# Mutating a nanobody against a LysR-type helix-turn-helix protein

The surface covered by the nanobody is a patch of helix, loop and short strand on an HTH LysR-type domain-containing protein from *Pararhodobacter oceanensis*. It presents exposed backbone, a protruding proline-serine loop, and charged side chains of both signs.

Target sequence, possibly one domain of the protein: MNDAQRDYDIARLRTFVAIVKTGDLQAAAEQLKTSHAQVSVRLRSLEDHWGVELFKRTPSGMILTAAGAALLPKARAILAESNPNPIRKRHDPGG

Starting nanobody (VHH): QVQLQESGGGLVQAGGSLRLSCAASGNIVSTYNMGWYRQAPGKEREFVAAIRYNGSIYYADSVKGRFTISRDNAKNTVYLQMNSLKPEDTAVYYCASGGGEYWGQGTQVTVSS

The predicted pose of the binder on its target:
């Protein structure tokens, strides 16, 4: 089992979801308790992996592209499976 | 899941004023970026105003000095005060939160000359 690769894959998807929720790389970093640089690296890694841009940069912050919107339900499904104890409730209203 | 509901749109003569509201069902207005966008018929949706989670405010050049974005964290609501309205401001106005995960249904603003 390659726990380090799985943890990295999950961290990238959690980072994507945090950017979707907040709209902001710095706000996502604060929620994930990591650096802005790490958030940027993880997002770029995902975009390179899929060969698409997941967000547009706008004055209101980071806004999902069509590709990002298509990835979102898949990312949430993967993250839900990686947490096999569903009784531990997320208090996040956005899910 | 967050829901956004816009209100306050309508028909107004040029030079008039309207105040739009965007009520959020979740406690997100103080922690997520919030923005107003608009879409006129046959045009792409365009940025109007944003208030970022840290309080920084941004406006499109076409609305600076006429529109004011604000928020009321206790009511979980974002506002857009629109003054000195022009026919060119006619559009459906949308509220969005975060990275565009949540969008309202839009409210029509029509400015007659």
């Amino acid at each position: 089992m390659n726990d380090a690769q799985r943890d990295y894959d999950i961290a990238r998807l959690r980072t994507f979801v945090a950017i979707v929720k907040t709209g902001d790389l710095q706000a996502a970093a604060e929620q994930l308790k990591t650096s802005h640089a790490q958030v940027s690296v993880r997002l770029r890694s995902l975009e390179d992996h899929w060969g698409v841009e997941l967000f547009k940069r706008t004055p209101s912050g980071m806004i999902l592209t069509a590709a990002g919107a298509a990835l979102l339900p898949k990312a949430r499904a993967i993250l839900a499976e990686s947490n096999p104890n569903p009784i531990r409730k997320r208090h996040d209203p956005g899910g | 899941q967050v829901q956004l509901q816009e209100s306050g749109g309508g028909l107004v003569q040029a030079g008039g004023s309207l105040r739009l509201s965007c009520a959020a069902s979740g406690n997100i207005v103080s922690t997520y970026n919030m923005g107003w966008y608009r879409q006129a018929p046959g045009k792409e949706r365009e940025f109007v105003a944003a208030i970022r989670y840290n309080g920084s405010i941004y406006y499109a050049d076409s609305v600076k000095g006429r529109f004011t974005i604000s928020r009321d964290n206790a009511k979980n609501t974002v506002y857009l005060q629109m003054n000195s309205l022009k026919p060119e401001d006619t559009a459906v106005y949308y509220c969005a939160s975060g990275g565009g995960e949540y969008w309202g249904q839009g409210t029509q603003v029509t400015v007659s000359s």

Numbering is sequential along each chain and follows no antibody scheme. All structures, and the direction of every change in binding, come from computation, without confirmation by measurement.

At the outset, the nanobody's CDR1 lies against target K21 to G23, while CDR3 meets target V20, L64, L72 and R76. CDR2 reaches target D24 and A27 and, with nearby framework residues, covers target P59 and S60. All mutations are in the nanobody, and each design is compared with the baseline, the best design up to that point.

## 1. Y32H + N33P

Y32H + N33P leaves predicted affinity about unchanged. Binder Y32 rests against target K21 and T22, whereas histidine finds no lasting contact. Binder N33 hydrogen-bonds to the backbone of target T22, G23 and S60; proline, which has no amide hydrogen to donate, merely leans on T22. New interactions may compensate, including a salt bridge from binder E44 to target K56. The pair is not kept.

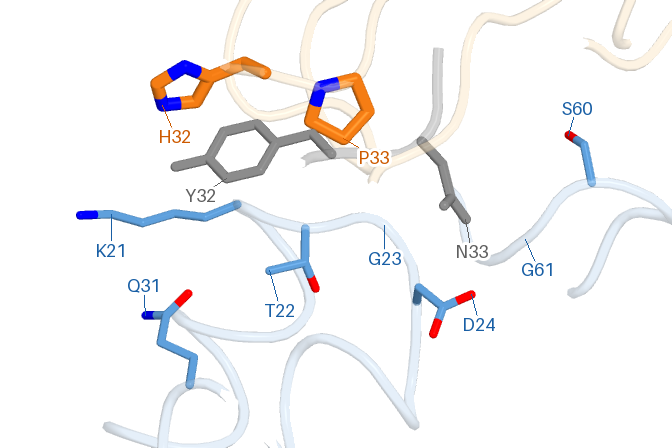
Y32H + N33P near target K21, T22, G23 and S60, with old side chains in gray, new ones in orange and target residues in blue. These views use one predicted model apiece and draw its polar contacts as dashes; the text counts only contacts that most of the models share.

## 2. G99V + G100W

With G99V + G100W, the design underperforms badly in silico. Binder G99 normally forms backbone-to-backbone hydrogen bonds with target V20 and L64, and binder G100 grazes target V20, I63 and L64. The mutant cannot be placed reliably on the target. Added bulk probably prevents this close approach of main chains, although the two mutations cannot be judged separately here.

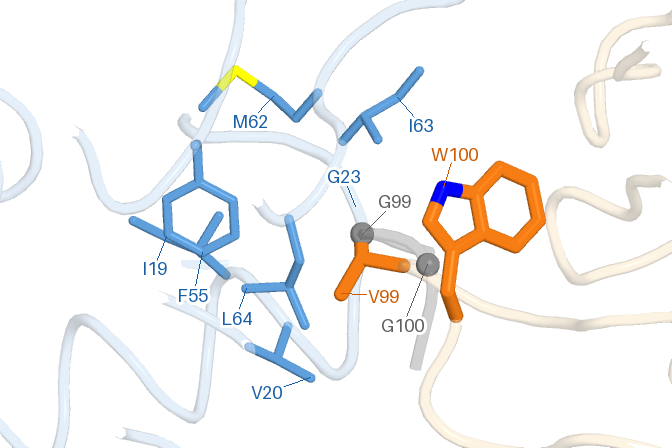
G99V + G100W beside target V20, I63 and L64.

## 3. A50T

A50T is predicted to diminish binding. The methyl group of binder A50, in CDR2, sits against target S60, and with threonine there the complex has no dependable model. Threonine could in principle hydrogen-bond to serine, but its branched side chain seems too large for the space. The starting design remains the baseline.

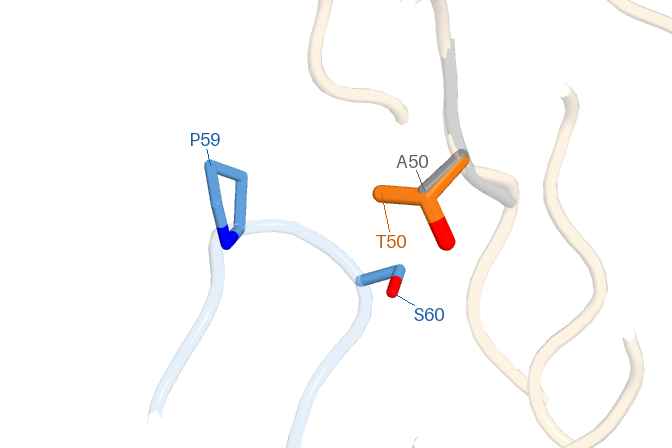
A50T laid onto the earlier design's pose, with target P59 and S60.

## 4. Y102M

Y102M comes out ahead in the prediction and becomes the baseline. Neither tyrosine nor methionine at this CDR3 position maintains contact with the target, so the contacts do not explain the gain. An indirect effect on the shape of the loop is possible.

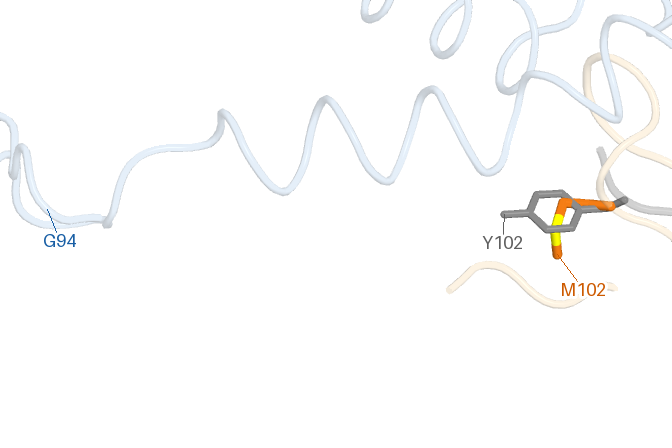
Y102M, shown with target G94.

## 5. G100V

Predicted affinity is far lower with G100V. In the current baseline, binder G100 only brushes target I63, yet valine leaves the model without a trustworthy binding arrangement. Glycine may matter because it takes up so little room, or because it allows backbone angles that a β-branched residue resists. The mutation is dropped.

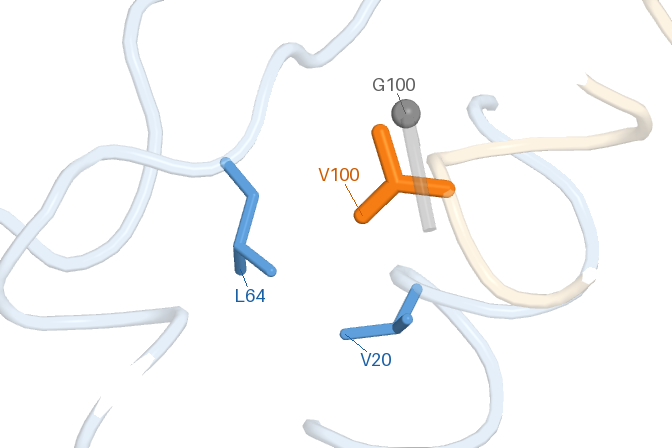
G100V near target V20 and L64.

## 6. Y53R + G99D

The combination Y53R + G99D falls far behind in the prediction. Binder Y53 lies across target D24, Q26 and A27, and binder G99 bonds to the backbone of target V20 and L64. No credible complex emerges after the change. Arginine might suit the acidic target D24, whereas aspartate brings bulk and charge to a tight, largely nonpolar site. G99D is thus the likelier cause, though this design does not isolate it.

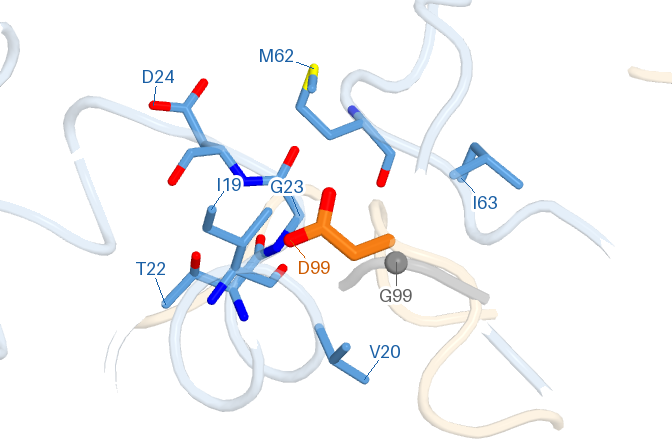
G99D laid onto the earlier design's pose, with target I19, V20, M62 and I63.

## 7. E101D

E101D underperforms the baseline in silico. Binder E101, in CDR3, forms a salt bridge with target R76 and lies against target V20 and L72. Aspartate preserves the bridge and the V20 contact but, being one methylene shorter, no longer reaches L72. Glutamate therefore appears to contribute through its length as well as its charge, and it stays.

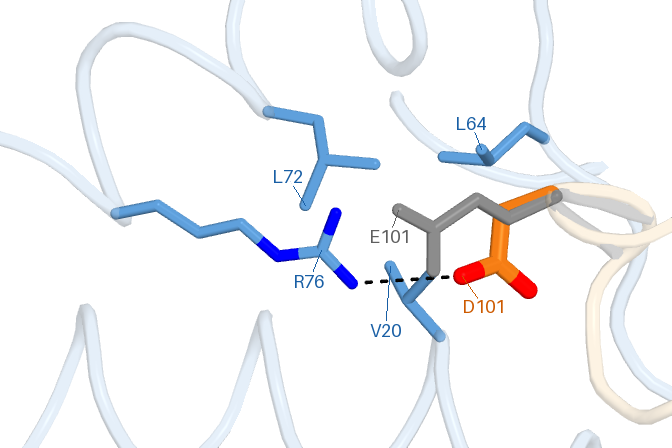
E101D with target V20, L64, L72 and R76.

## 8. Y58L

Y58L is predicted to diminish binding sharply. Leucine touches target P59, as the CDR2 tyrosine does, but the neighbouring contacts shift. Binder F47 loses P59, and binder R52 gives up a hydrogen bond to the backbone of target T58 while gaining a salt bridge with target D24. The branched side chain may disturb how these residues fit around the target loop. Tyrosine is retained.

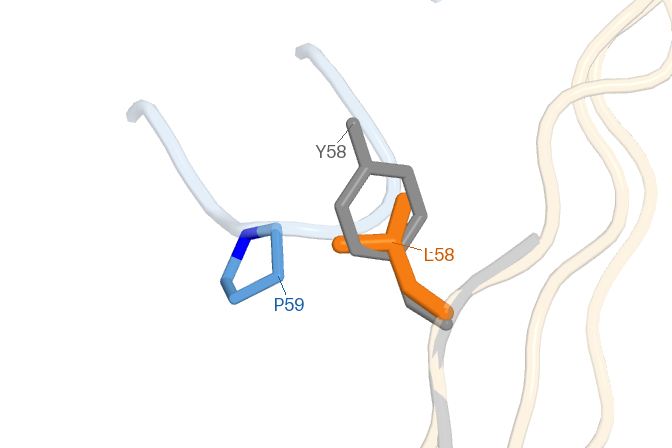
Y58L against target P59.

## 9. A50G

Predicted affinity is higher with A50G. Without the methyl group, binder position 50 only skims target S60, and the surrounding interface rearranges. Binder N33, Y37 and F47 gain contacts with target G23, I63 and T58, respectively. Meanwhile, hydrogen bonds are lost from binder Y37 to target S60 and from binder R52 to the backbone of target T58 and P59.

The order of preference here, glycine over alanine over threonine, suggests that the target loop settles best when given room. The baseline now carries A50G + Y102M.

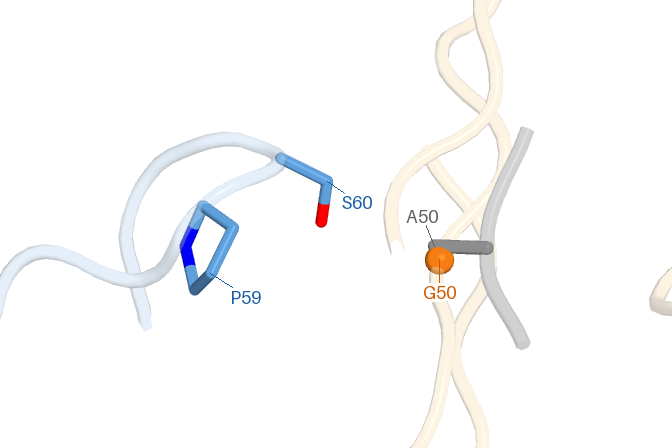
A50G beside target P59 and S60.

## 10. G100V

Introduced into the baseline that contains A50G, G100V comes out far behind in the prediction. Binder G100 lightly touches target V20, I63 and L64, and valine again yields no reliable complex. Extra room under CDR2 apparently does nothing to relieve the constraint on CDR3, so glycine stays.

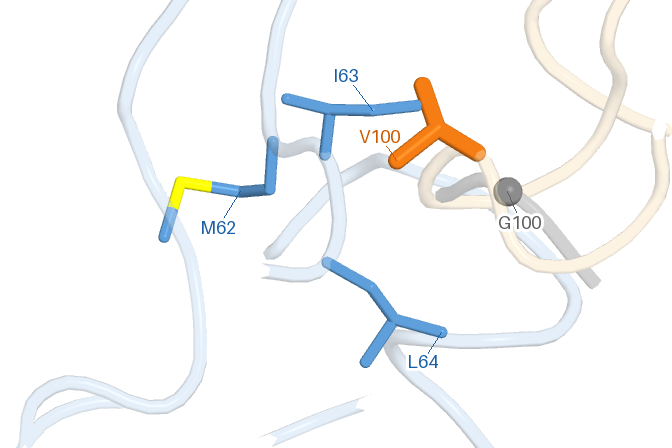
G100V laid onto the earlier design's pose, with target M62, I63 and L64.

## 11. G98R

The G98R design underperforms by a wide margin in silico. Binder G98, in CDR3, makes glancing contact with target V20 through G23 and with target M62 and I63. With arginine, the binding geometry becomes uncertain. Light contact on several sides suggests an enclosed position where a long, charged side chain has nowhere to go. The baseline stands.

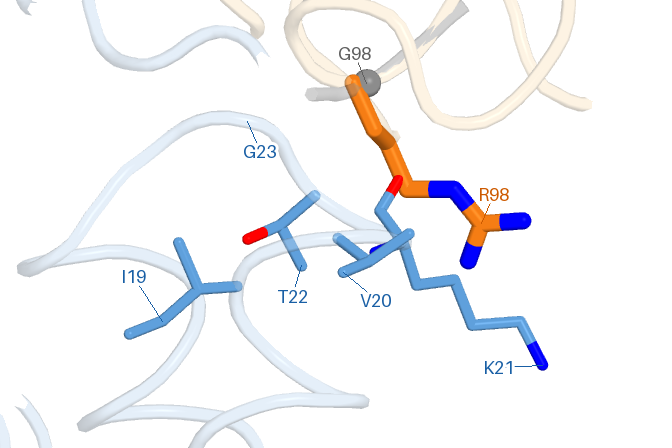
G98R laid onto the earlier design's pose, with target I19 through G23.

## 12. Y53S

Y53S comes out roughly level in the prediction. In this baseline, binder Y53 rests on target D24 and A27 and hydrogen-bonds to target E30. Serine sustains none of this, and binder N33 also loses its hold on target D24. These interactions seem to contribute little overall, perhaps because they lie at the edge of the interface. With no gain, the mutation is not adopted.

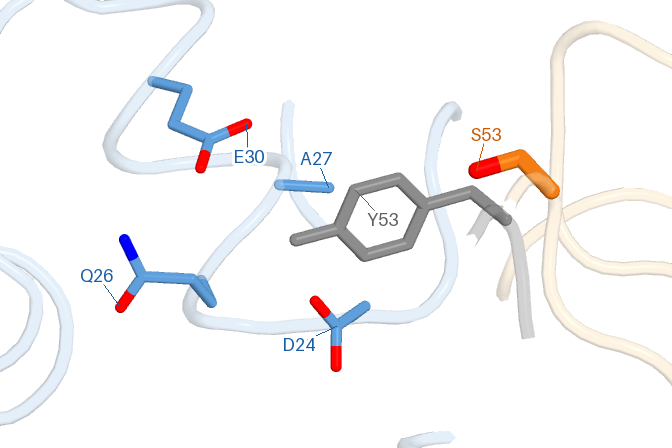
Y53S near target D24, Q26, A27 and E30.

## 13. E101T

E101T is predicted to diminish binding greatly. Binder E101 here lies along target V20, K21 and R76 and forms its salt bridge with R76; the threonine variant has no convincing placement. Aspartate gives up length at a milder predicted cost, while threonine gives up both length and charge. The comparison points to the salt bridge as an anchor, and glutamate is kept.

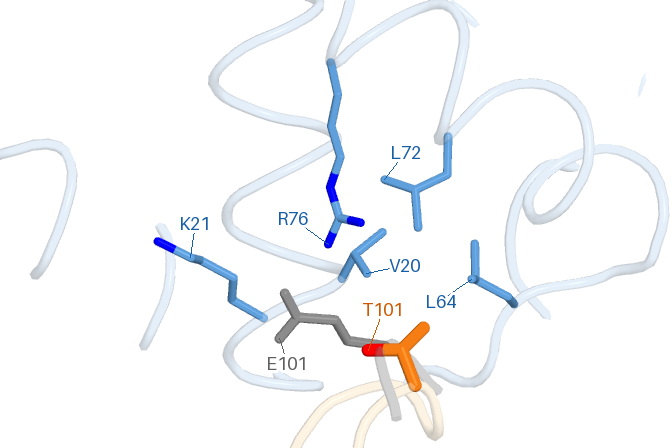
E101T with target V20, K21, L72 and R76.

## 14. Y58M

For Y58M, predicted affinity is much lower. Binder Y58 now covers target P59 and S60, but methionine meets only P59. Binder Y37, F47 and R52 lose contacts with target I63, T58 and S60, respectively, while binder Y53 picks up target Q26. As with leucine, a sizeable nonpolar replacement appears to unsettle the fit around the loop, and it is discarded.

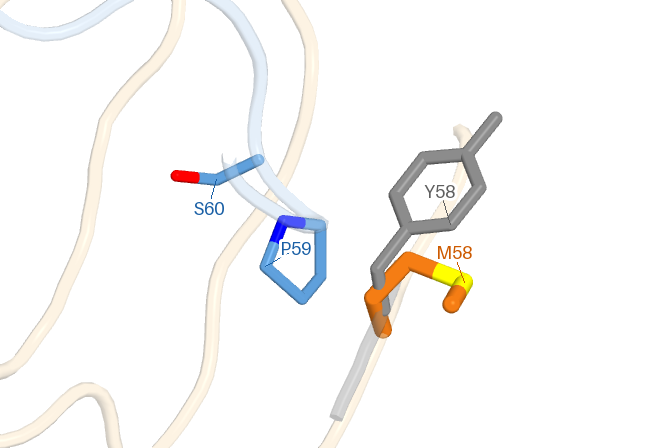
Y58M beside target P59 and S60.

## 15. T31N

T31N comes out behind in the prediction. Binder T31, in CDR1, has only a faint contact with target Q31, which asparagine does not maintain. So small a difference hardly explains the result, although threonine may help to shape the loop. The baseline is unchanged.

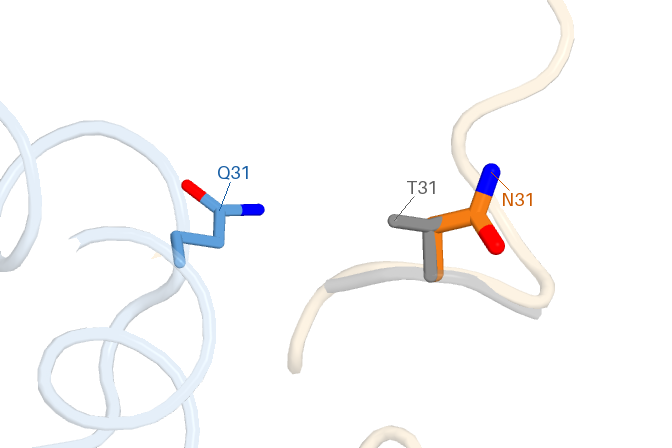
T31N near target Q31.

## 16. N33W + E101F

Together, N33W + E101F underperform severely in silico. Binder N33 hydrogen-bonds to target D24 and to the backbone of target T22, G23 and S60, while binder E101 pairs with target R76. Large aromatic rings at both sites leave no well-defined complex. Phenylalanine cannot form the salt bridge, and tryptophan may crowd a compact polar site. Since E101T alone is also heavily penalized, the share due to N33W is unknown. Neither mutation is kept.

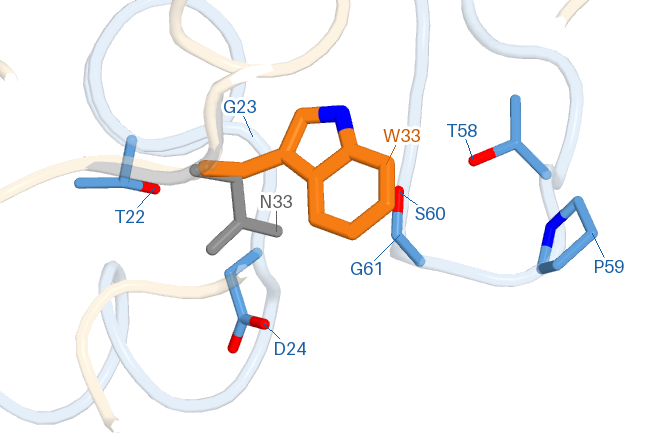
N33W laid onto the earlier design's pose, with target T22, G23, D24 and S60.

## 17. Y32N + Y58A

Y32N + Y58A is predicted to boost binding and becomes the baseline. Binder N32 meets target K21 and T22, and binder A58 meets target P59 and S60, just as the tyrosines do. Binder E101 loses its packing against target R76 but keeps the salt bridge.

Neither ring is evidently required in this combination. Alanine may leave the target loop undisturbed where leucine and methionine do not, but the contacts do not explain the gain, and neither mutation can be credited alone.

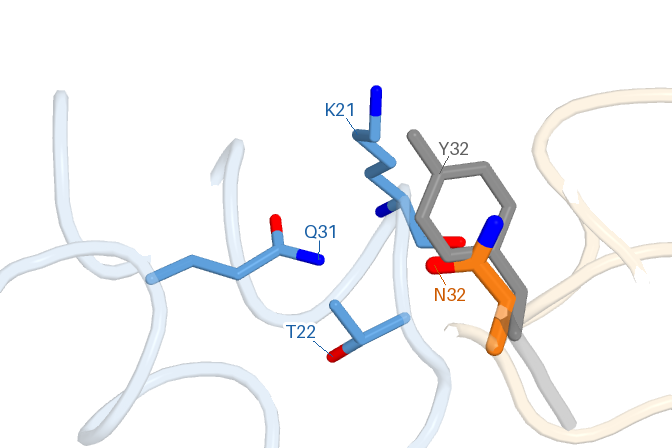
Y32N near target K21, T22 and Q31.

## The resulting design and the target's preferences

The best design carries Y32N + A50G + Y58A + Y102M. It far outperforms the starting nanobody in silico, and its interface is modelled with confidence.

Final sequence: QVQLQESGGGLVQAGGSLRLSCAASGNIVSTNNMGWYRQAPGKEREFVAGIRYNGSIAYADSVKGRFTISRDNAKNTVYLQMNSLKPEDTAVYYCASGGGEMWGQGTQVTVSS

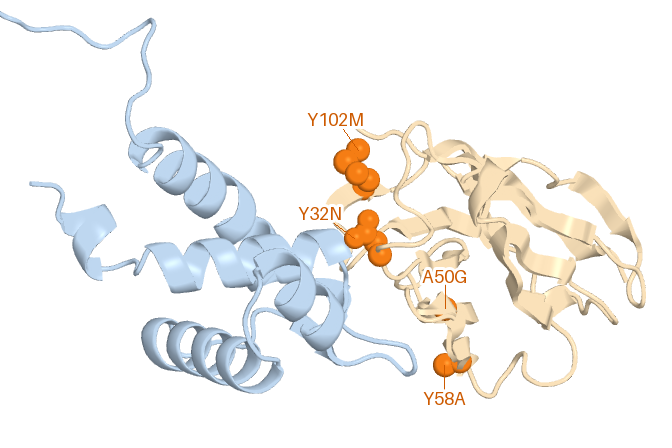
The whole final complex, with the target in pale blue, the binder in pale orange and side chains that differ from the start as orange spheres.

The predictions favor a binder that brings its backbone close to this target. In CDR3, that means glycines at positions 98 to 100, with G99 hydrogen-bonded to target V20 and L64, followed by a glutamate at 101 to pair with target R76. Binder N33 and R52 supply polar contacts around target T22 to D24, although proline at 33 is tolerated alongside Y32H and R52 is never varied. Framework residues Y37 and W103 cover target I63, and framework F47 covers target T58 to S60.

Facing that target loop, the predictions favor small residues: glycine at binder position 50 and, at least together with asparagine at 32, alanine at 58. Methionine at 102 and threonine at 31 are preferred for reasons the contacts leave unclear, while position 53 accepts tyrosine or serine. The changes to avoid, on these predictions, are added bulk in the CDR3 glycines or at 50, leucine or methionine at 58, and a shorter or uncharged side chain at 101.